User: The target is a PadR family DNA-binding transcriptional regulator: MSSAKLLKGTLQTIILKLLEDQDRMYGYEITQRVRELSGGEFNLTEGALYPALHKLEAEGLLETSTELVDGRIRKYYSLSSQGKGEVKTKMNEAATFIEKLQLVLNLKPTVSCTH

The starting binder is a nanobody: QLQLVESGGGLVQPGGSLRLSCEASGFTVSLNNLGWYRQAPGKQRELVAYIDYKGTTDYADSVKGRFTISRDNAKNTVYLQMNSLRPEDTAIYYCAKERFKGDETEPEYWGKGTPVTVSS

Predicted complex (target, then binder):
Amino acid sequence: MSSAKLLKGTLQTIILKLLEDQDRMYGYEITQRVRELSGGEFNLTEGALYPALHKLEAEGLLETSTELVDGRIRKYYSLSSQGKGEVKTKMNEAATFIEKLQLVLNLKPTVSCTH
Amino acid sequence: QLQLVESGGGLVQPGGSLRLSCEASGFTVSLNNLGWYRQAPGKQRELVAYIDYKGTTDYADSVKGRFTISRDNAKNTVYLQMNSLRPEDTAIYYCAKERFKGDETEPEYWGKGTPVTVSS
């Protein structure tokens, strides 16, 4: 089973969180950061990444800026003001979803009191 | 059908000015990203000026402060005002409709080009 299919439901949240931690990123940087944080397990494809970025931009959660780099215009993504306000909400929704998924699948989480 | 037609090139002395025009048909300039490129003899084509659909511009270091890209939405036309021209600005100048492929622009359509010669 592909990690990409499991990531699809949370990809927007992942992008928003990465851009909260780093001021701006271009698409390749996002793929590299996800790969790093997942220990090489999550390899975002262009077919998954760019539609998610486009949707977030269309929803007003991302802004874009450009810079001429090596004779080409490169596009960078950053959080809009609305996007900065949405990160915590999206993180809480993802945490709740993961918790409920563990219950549905009868998986035992690590015994922890951090809620 | 999409077309880009450049005009305004010619022979000019160093320190002179020219304004290039790029008239578009088949698409709306104000909804698209456009670039001006140039190709000097024996060199690769290079981007010199860029304007996105929001009106944000960028320039190659070699032309900053001397060249200005602009557009006239009513005429569906993009301009390149070239001031303080130097012999190294001698090239064929091309207008291009840009798209992003992933993180970077690539030209979708090219004009035929308009030659600019800067010499005494």

Where do they meet?

Advisor: The site is mainly the target's strands and connecting loop from E63 to K75, plus a neighboring patch at Y26, G27, Y28 and Y50. The binder's L47, Y50, F100 and T105 gather around target I73, while its D103 reaches that patch. Numbering is sequential along each chain, with no antibody scheme. All structures and binding effects here are computed, and confirming them would take experiments.

User: Binder T105, in CDR3, rests against target I73 and hydrogen-bonds to its backbone through both side chain and backbone. What does T105L do to predicted affinity?

Advisor: It lowers predicted affinity sharply, so the start remains the running best. The variant cannot be placed reliably on the target. Leucine may be too bulky so close to a backbone pairing.

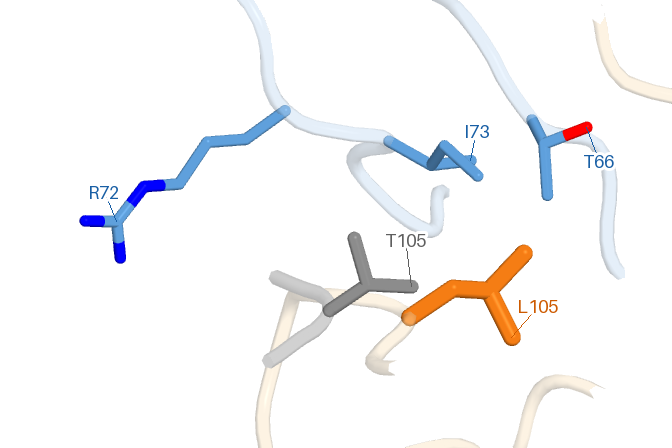
T105L beside target T66, R72 and I73, with the old side chain gray, the new one orange and target residues blue. Dashes in these pictures mark polar contacts in a single prediction; the text follows the consensus of the predictions, so the two can differ.

User: Binder Y50, in CDR2, also lies against target I73. Is modelled binding impaired by Y50W?

Advisor: No, it is predicted to be preserved, with no gain to carry forward. Tryptophan contacts target I73 and T66, and apparently one aromatic ring can stand in for another.

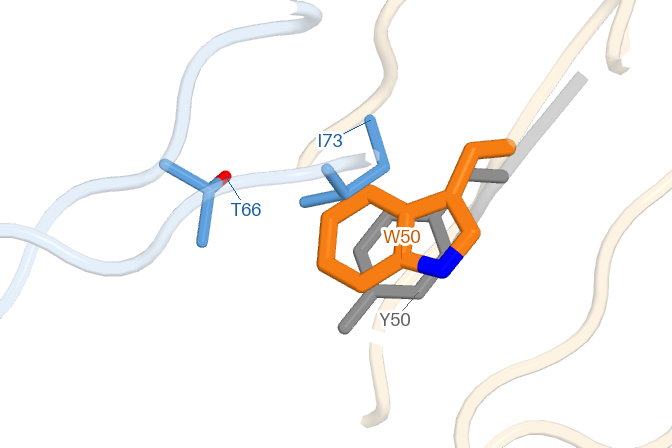
Y50W with target T66 and I73.

User: If we instead change that tyrosine against target I73 with Y50M, do we lose predicted affinity?

Advisor: Yes, computed affinity falls. Methionine still touches I73, and the binder even adds contacts from L47 to target G71 and R72 and from D52 to target T66. Since tryptophan is tolerated, a broad, rigid ring probably fits better than a flexible chain.

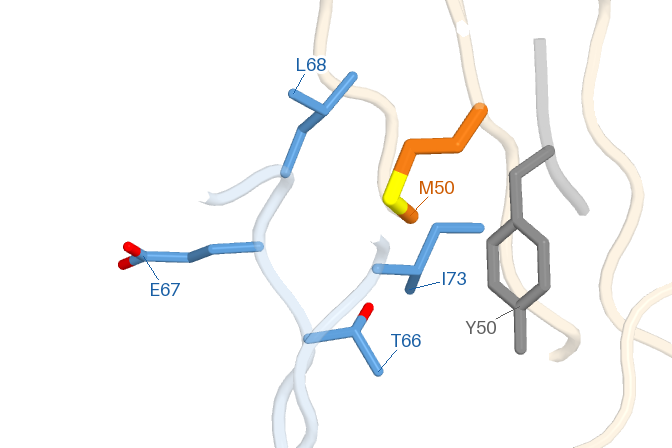
Y50M with target T66, E67, L68 and I73.

User: Binder D103, in CDR3, nestles against target Y26, G27 and Y50. It hydrogen-bonds to target Y50 and the backbone of G27 and Y28, and pairs backbones with K75. Explain what D103N does to predicted binding.

Advisor: It is predicted to impair binding severely, and no dependable bound arrangement emerges. Asparagine is nearly the same size, so the likely loss is the negative charge, which suits the backbone NH groups at the start of a target helix.

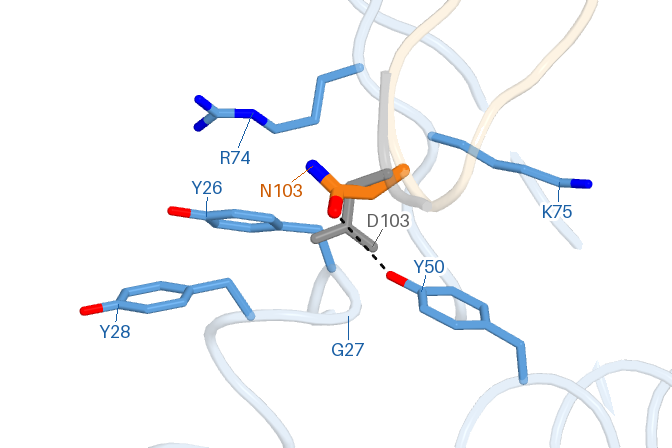
D103N with target Y26, G27, Y28, Y50, R74 and K75.

User: Binder F100, in CDR3, leans on target I73 and K75. Is predicted binding worse or better with F100A?

Advisor: Far worse in the prediction, with the binder's placement left uncertain. Removing the ring probably takes away a nonpolar cover for the target strand, and perhaps support for CDR3 itself.

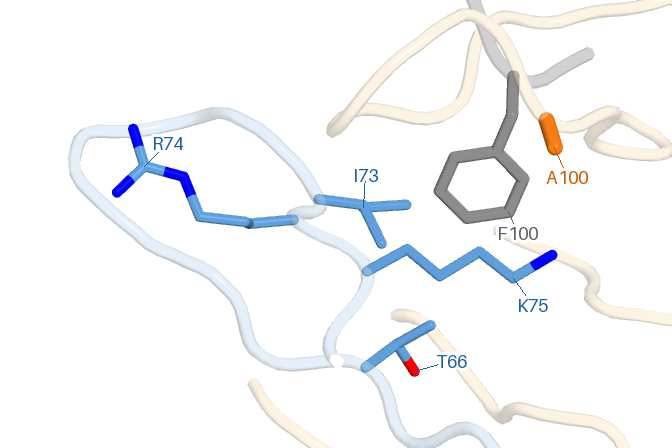
F100A with target T66, I73, R74 and K75.

User: Back at binder T105, paired with target I73, what does T105R do to computed affinity?

Advisor: Computed affinity drops steeply, and there is no trustworthy complex to inspect. Arginine may be too large, and its charge may be unwelcome near target R72.

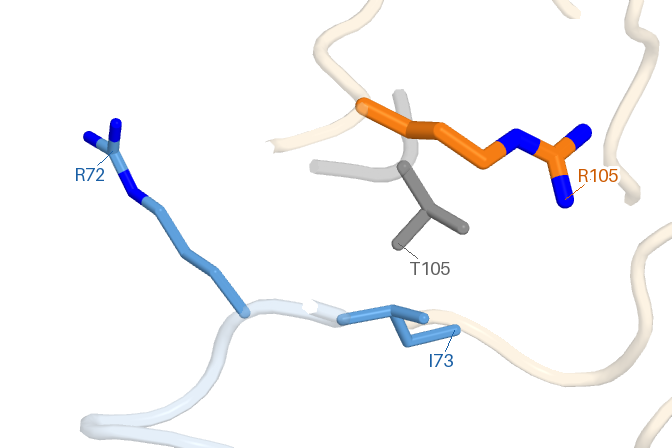
T105R with target R72 and I73.

User: Binder K54, in CDR2, only grazes target T64. Is predicted binding impaired by K54T?

Advisor: Yes, it is predicted to weaken. Threonine makes no lasting target contact, while binder E104 gains a salt bridge to target R72. These contacts do not explain the decline.

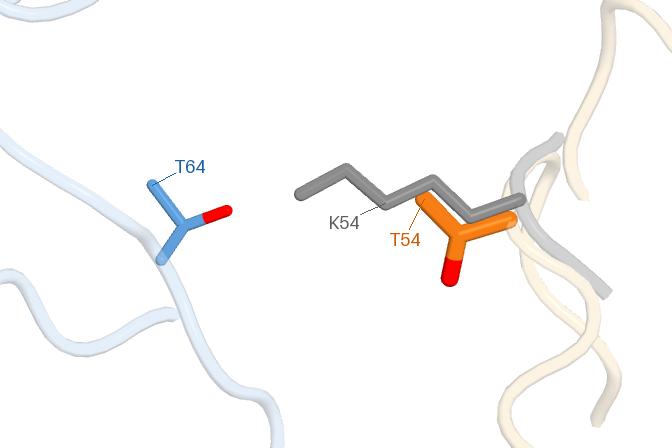
K54T with target T64.

User: If we make T105M, where the binder's threonine hydrogen-bonds to target I73, do we lose modelled affinity?

Advisor: Yes, modelled affinity falls, and the start is still the running best. Methionine keeps the backbone pairing and packing with I73 but lacks the side-chain hydrogen bond. Binder Y50 gains contacts with target T66, yet F100 loses its packing against target I73, and E104 against target R74. The longer side chain may be displacing its CDR3 neighbors.

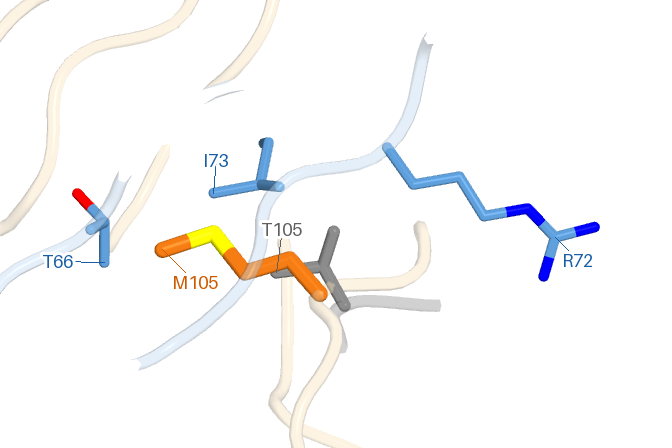
T105M with target T66, R72 and I73.

User: Binder N33, in CDR1, has no consistent contact with the target. Explain what N33L does to predicted binding.

Advisor: It enhances predicted binding, and this variant becomes the running best. Leucine reaches target I73, and binder Y50 gains packing and hydrogen bonds with target T66. Binder F100 slips off I73, and T105 loses its side-chain hydrogen bond there. A nonpolar residue probably suits the edge of this hydrophobic cluster better than an amide does.

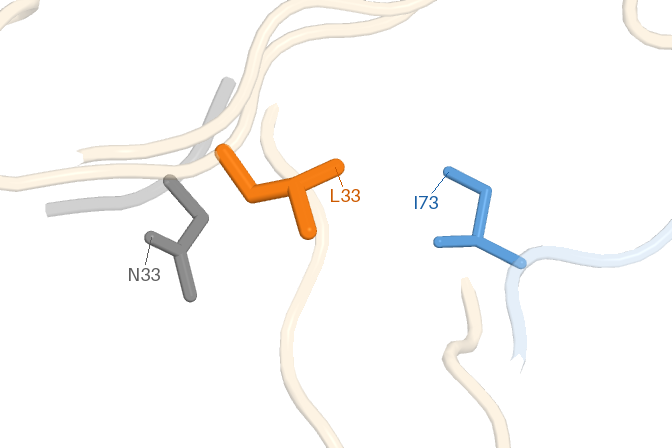
N33L with target I73.

User: With N33L carried forward, binder T105 still touches target I73 and pairs with its backbone. Is computed binding worse or better with T105L in this setting?

Advisor: Computed binding is much worse, so threonine stays. Leucine retains those contacts, but binder E104 no longer lies against target R74. Threonine's side-chain bond to I73 is already absent, which points to bulk as the likely problem.

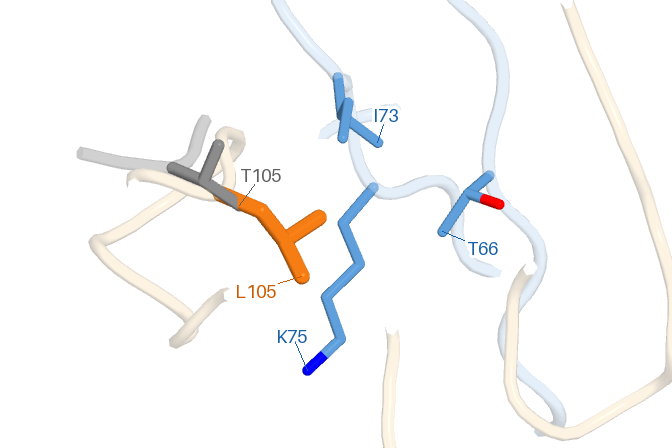
T105L with target T66, I73 and K75.

User: Binder Y59, in CDR2, just brushes target L68. What does Y59V do to predicted affinity?

Advisor: Nothing meaningful; predicted affinity holds steady and the edit is not kept. Valine is equally peripheral, and binder D58 loses its hydrogen bond to the target's L68 backbone at no evident cost.

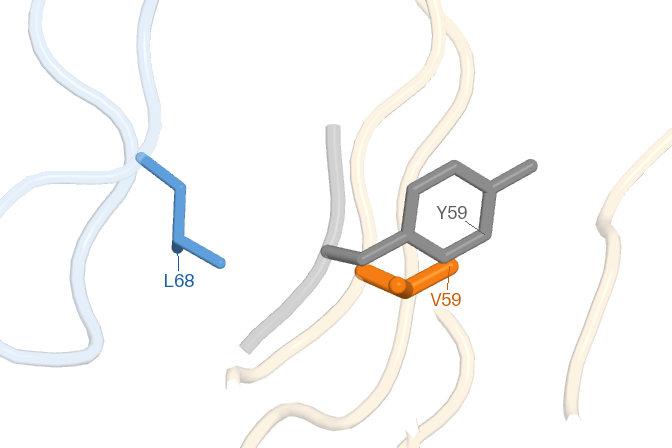
Y59V with target L68.

User: Binder E104, in CDR3, lies against target R72 and R74 and forms salt bridges with them. Is modelled binding impaired by E104W?

Advisor: Not at all; it is predicted to improve, and E104W joins N33L in the running best. Tryptophan spreads over target V69, R72, I73 and R74, and binder D103 gains contact with R74. A broad ring can lie along arginine side chains while covering nonpolar surface, which plausibly outweighs the lost salt bridges.

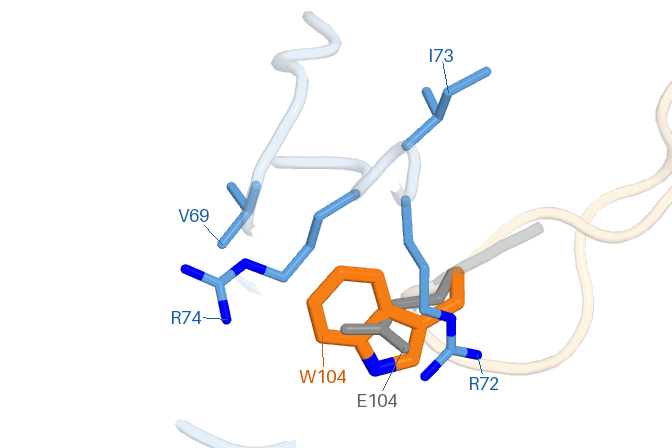
E104W with target V69, R72, I73 and R74.

User: Binder T105 still has its packing and backbone pairing with target I73. If we make T105A, do we lose predicted affinity?

Advisor: No, we gain predicted affinity, and T105A enters the running best. Alanine preserves those contacts, and binder F100 settles back against target I73. With leucine, arginine and methionine all unfavorable, the likely lesson is that a small side chain leaves room for the backbone pairing and its neighbors.

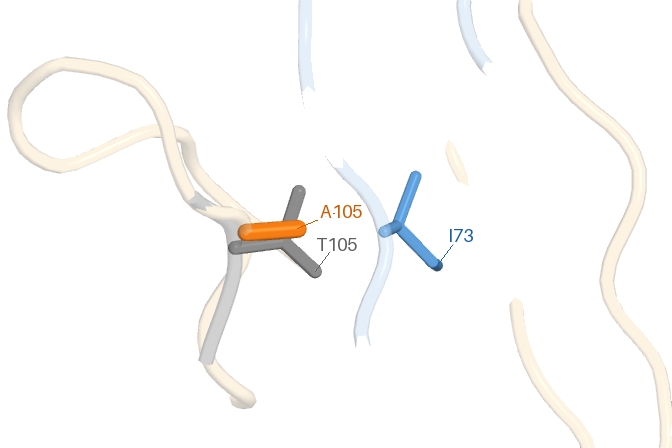
T105A with target I73.

User: Binder L33 sits against target I73. Explain what L33V does to computed binding.

Advisor: It leaves computed binding about the same, so leucine stays. Valine hardly reaches I73, binder D58 loses its hydrogen bond to target L68, and F100 loses contact with target T66. Nonpolar character may matter more here than close contact with I73.

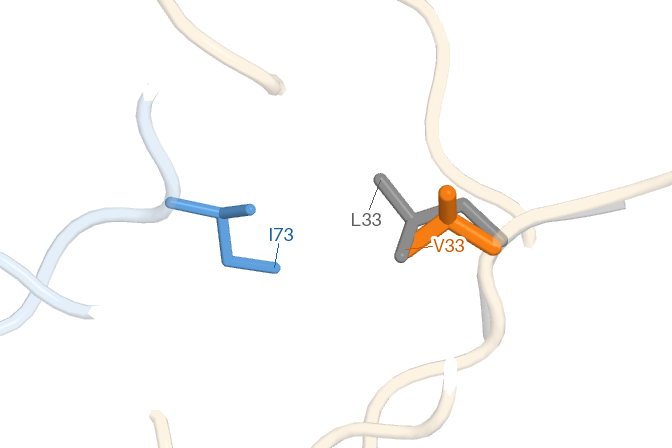
L33V with target I73.

User: Binder F100 now covers target T66, I73 and K75. Is predicted binding worse or better with F100W?

Advisor: Neither; predicted binding is essentially unchanged, and phenylalanine remains. Tryptophan keeps those contacts and adds target R74. Set beside F100A, this suggests that a large ring is useful and that phenylalanine is large enough.

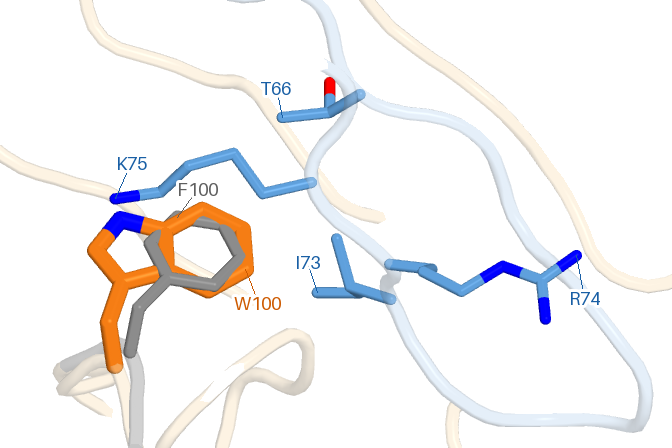
F100W with target T66, I73, R74 and K75.

User: Binder D52, in CDR2, hydrogen-bonds to target T66. What does D52P do to modelled affinity?

Advisor: Modelled affinity holds about level, and the running best stands. Proline only skims T66, binder Y53 and K54 lose their hydrogen bonds to target T64, and D58 loses its packing against target L68. These outlying contacts seem to contribute little, or proline's rigidity may offset their loss.

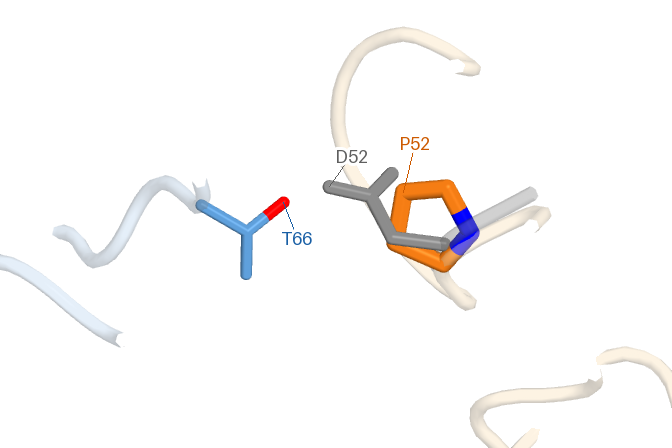
D52P with target T66.

User: Binder D58, in CDR2, touches target L68 and hydrogen-bonds to its backbone. Is predicted binding impaired by D58K?

Advisor: No, it is expected to be preserved, though the edit is not carried forward. Lysine trades those contacts for a salt bridge with target E67, apparently an even exchange.

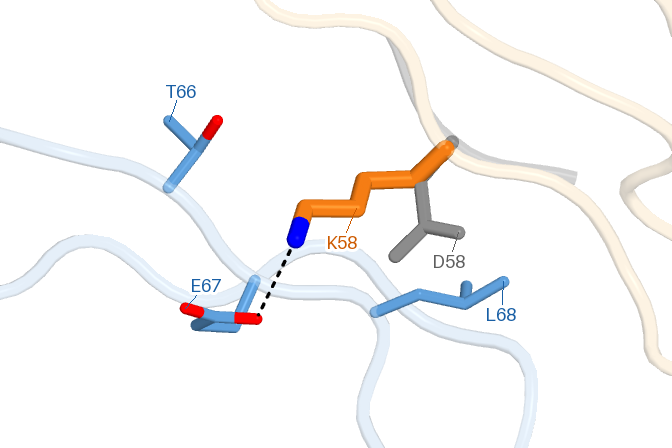
D58K with target T66, E67 and L68.

User: Which variant ranks highest overall?

Advisor: The one combining N33L, E104W and T105A. It is predicted to bind far better than the start, and its interface is modelled with confidence.

Its sequence is: QLQLVESGGGLVQPGGSLRLSCEASGFTVSLNLLGWYRQAPGKQRELVAYIDYKGTTDYADSVKGRFTISRDNAKNTVYLQMNSLRPEDTAIYYCAKERFKGDWAEPEYWGKGTPVTVSS

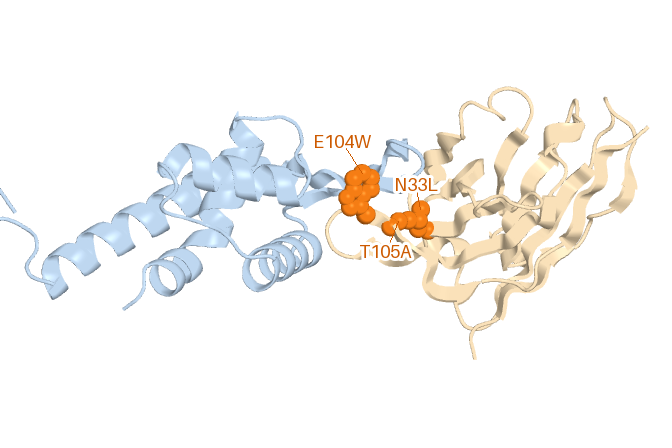
The whole final complex, with the target pale blue, the binder pale orange and the side chains from N33L, E104W and T105A as orange spheres.

User: What does this target want from a binder?

Advisor: The predictions favor a largely nonpolar enclosure around target I73, formed by binder L33, L47, Y50, F100 and A105. Within it they prefer leucine or valine at 33, an aromatic ring at 50 and 100, and a small side chain at 105, where the backbones pair. They also favor aspartate at binder 103, facing the target's G27 and Y28 backbone, and tryptophan at 104, lying across target V69 and R72 to R74.

Binder positions 52, 58 and 59 each tolerate the edit tried. The predictions argue against bulk at 105, swapping the charge at 103 for an amide, removing the ring at 50 or 100 and, for reasons the contacts leave unclear, threonine at 54.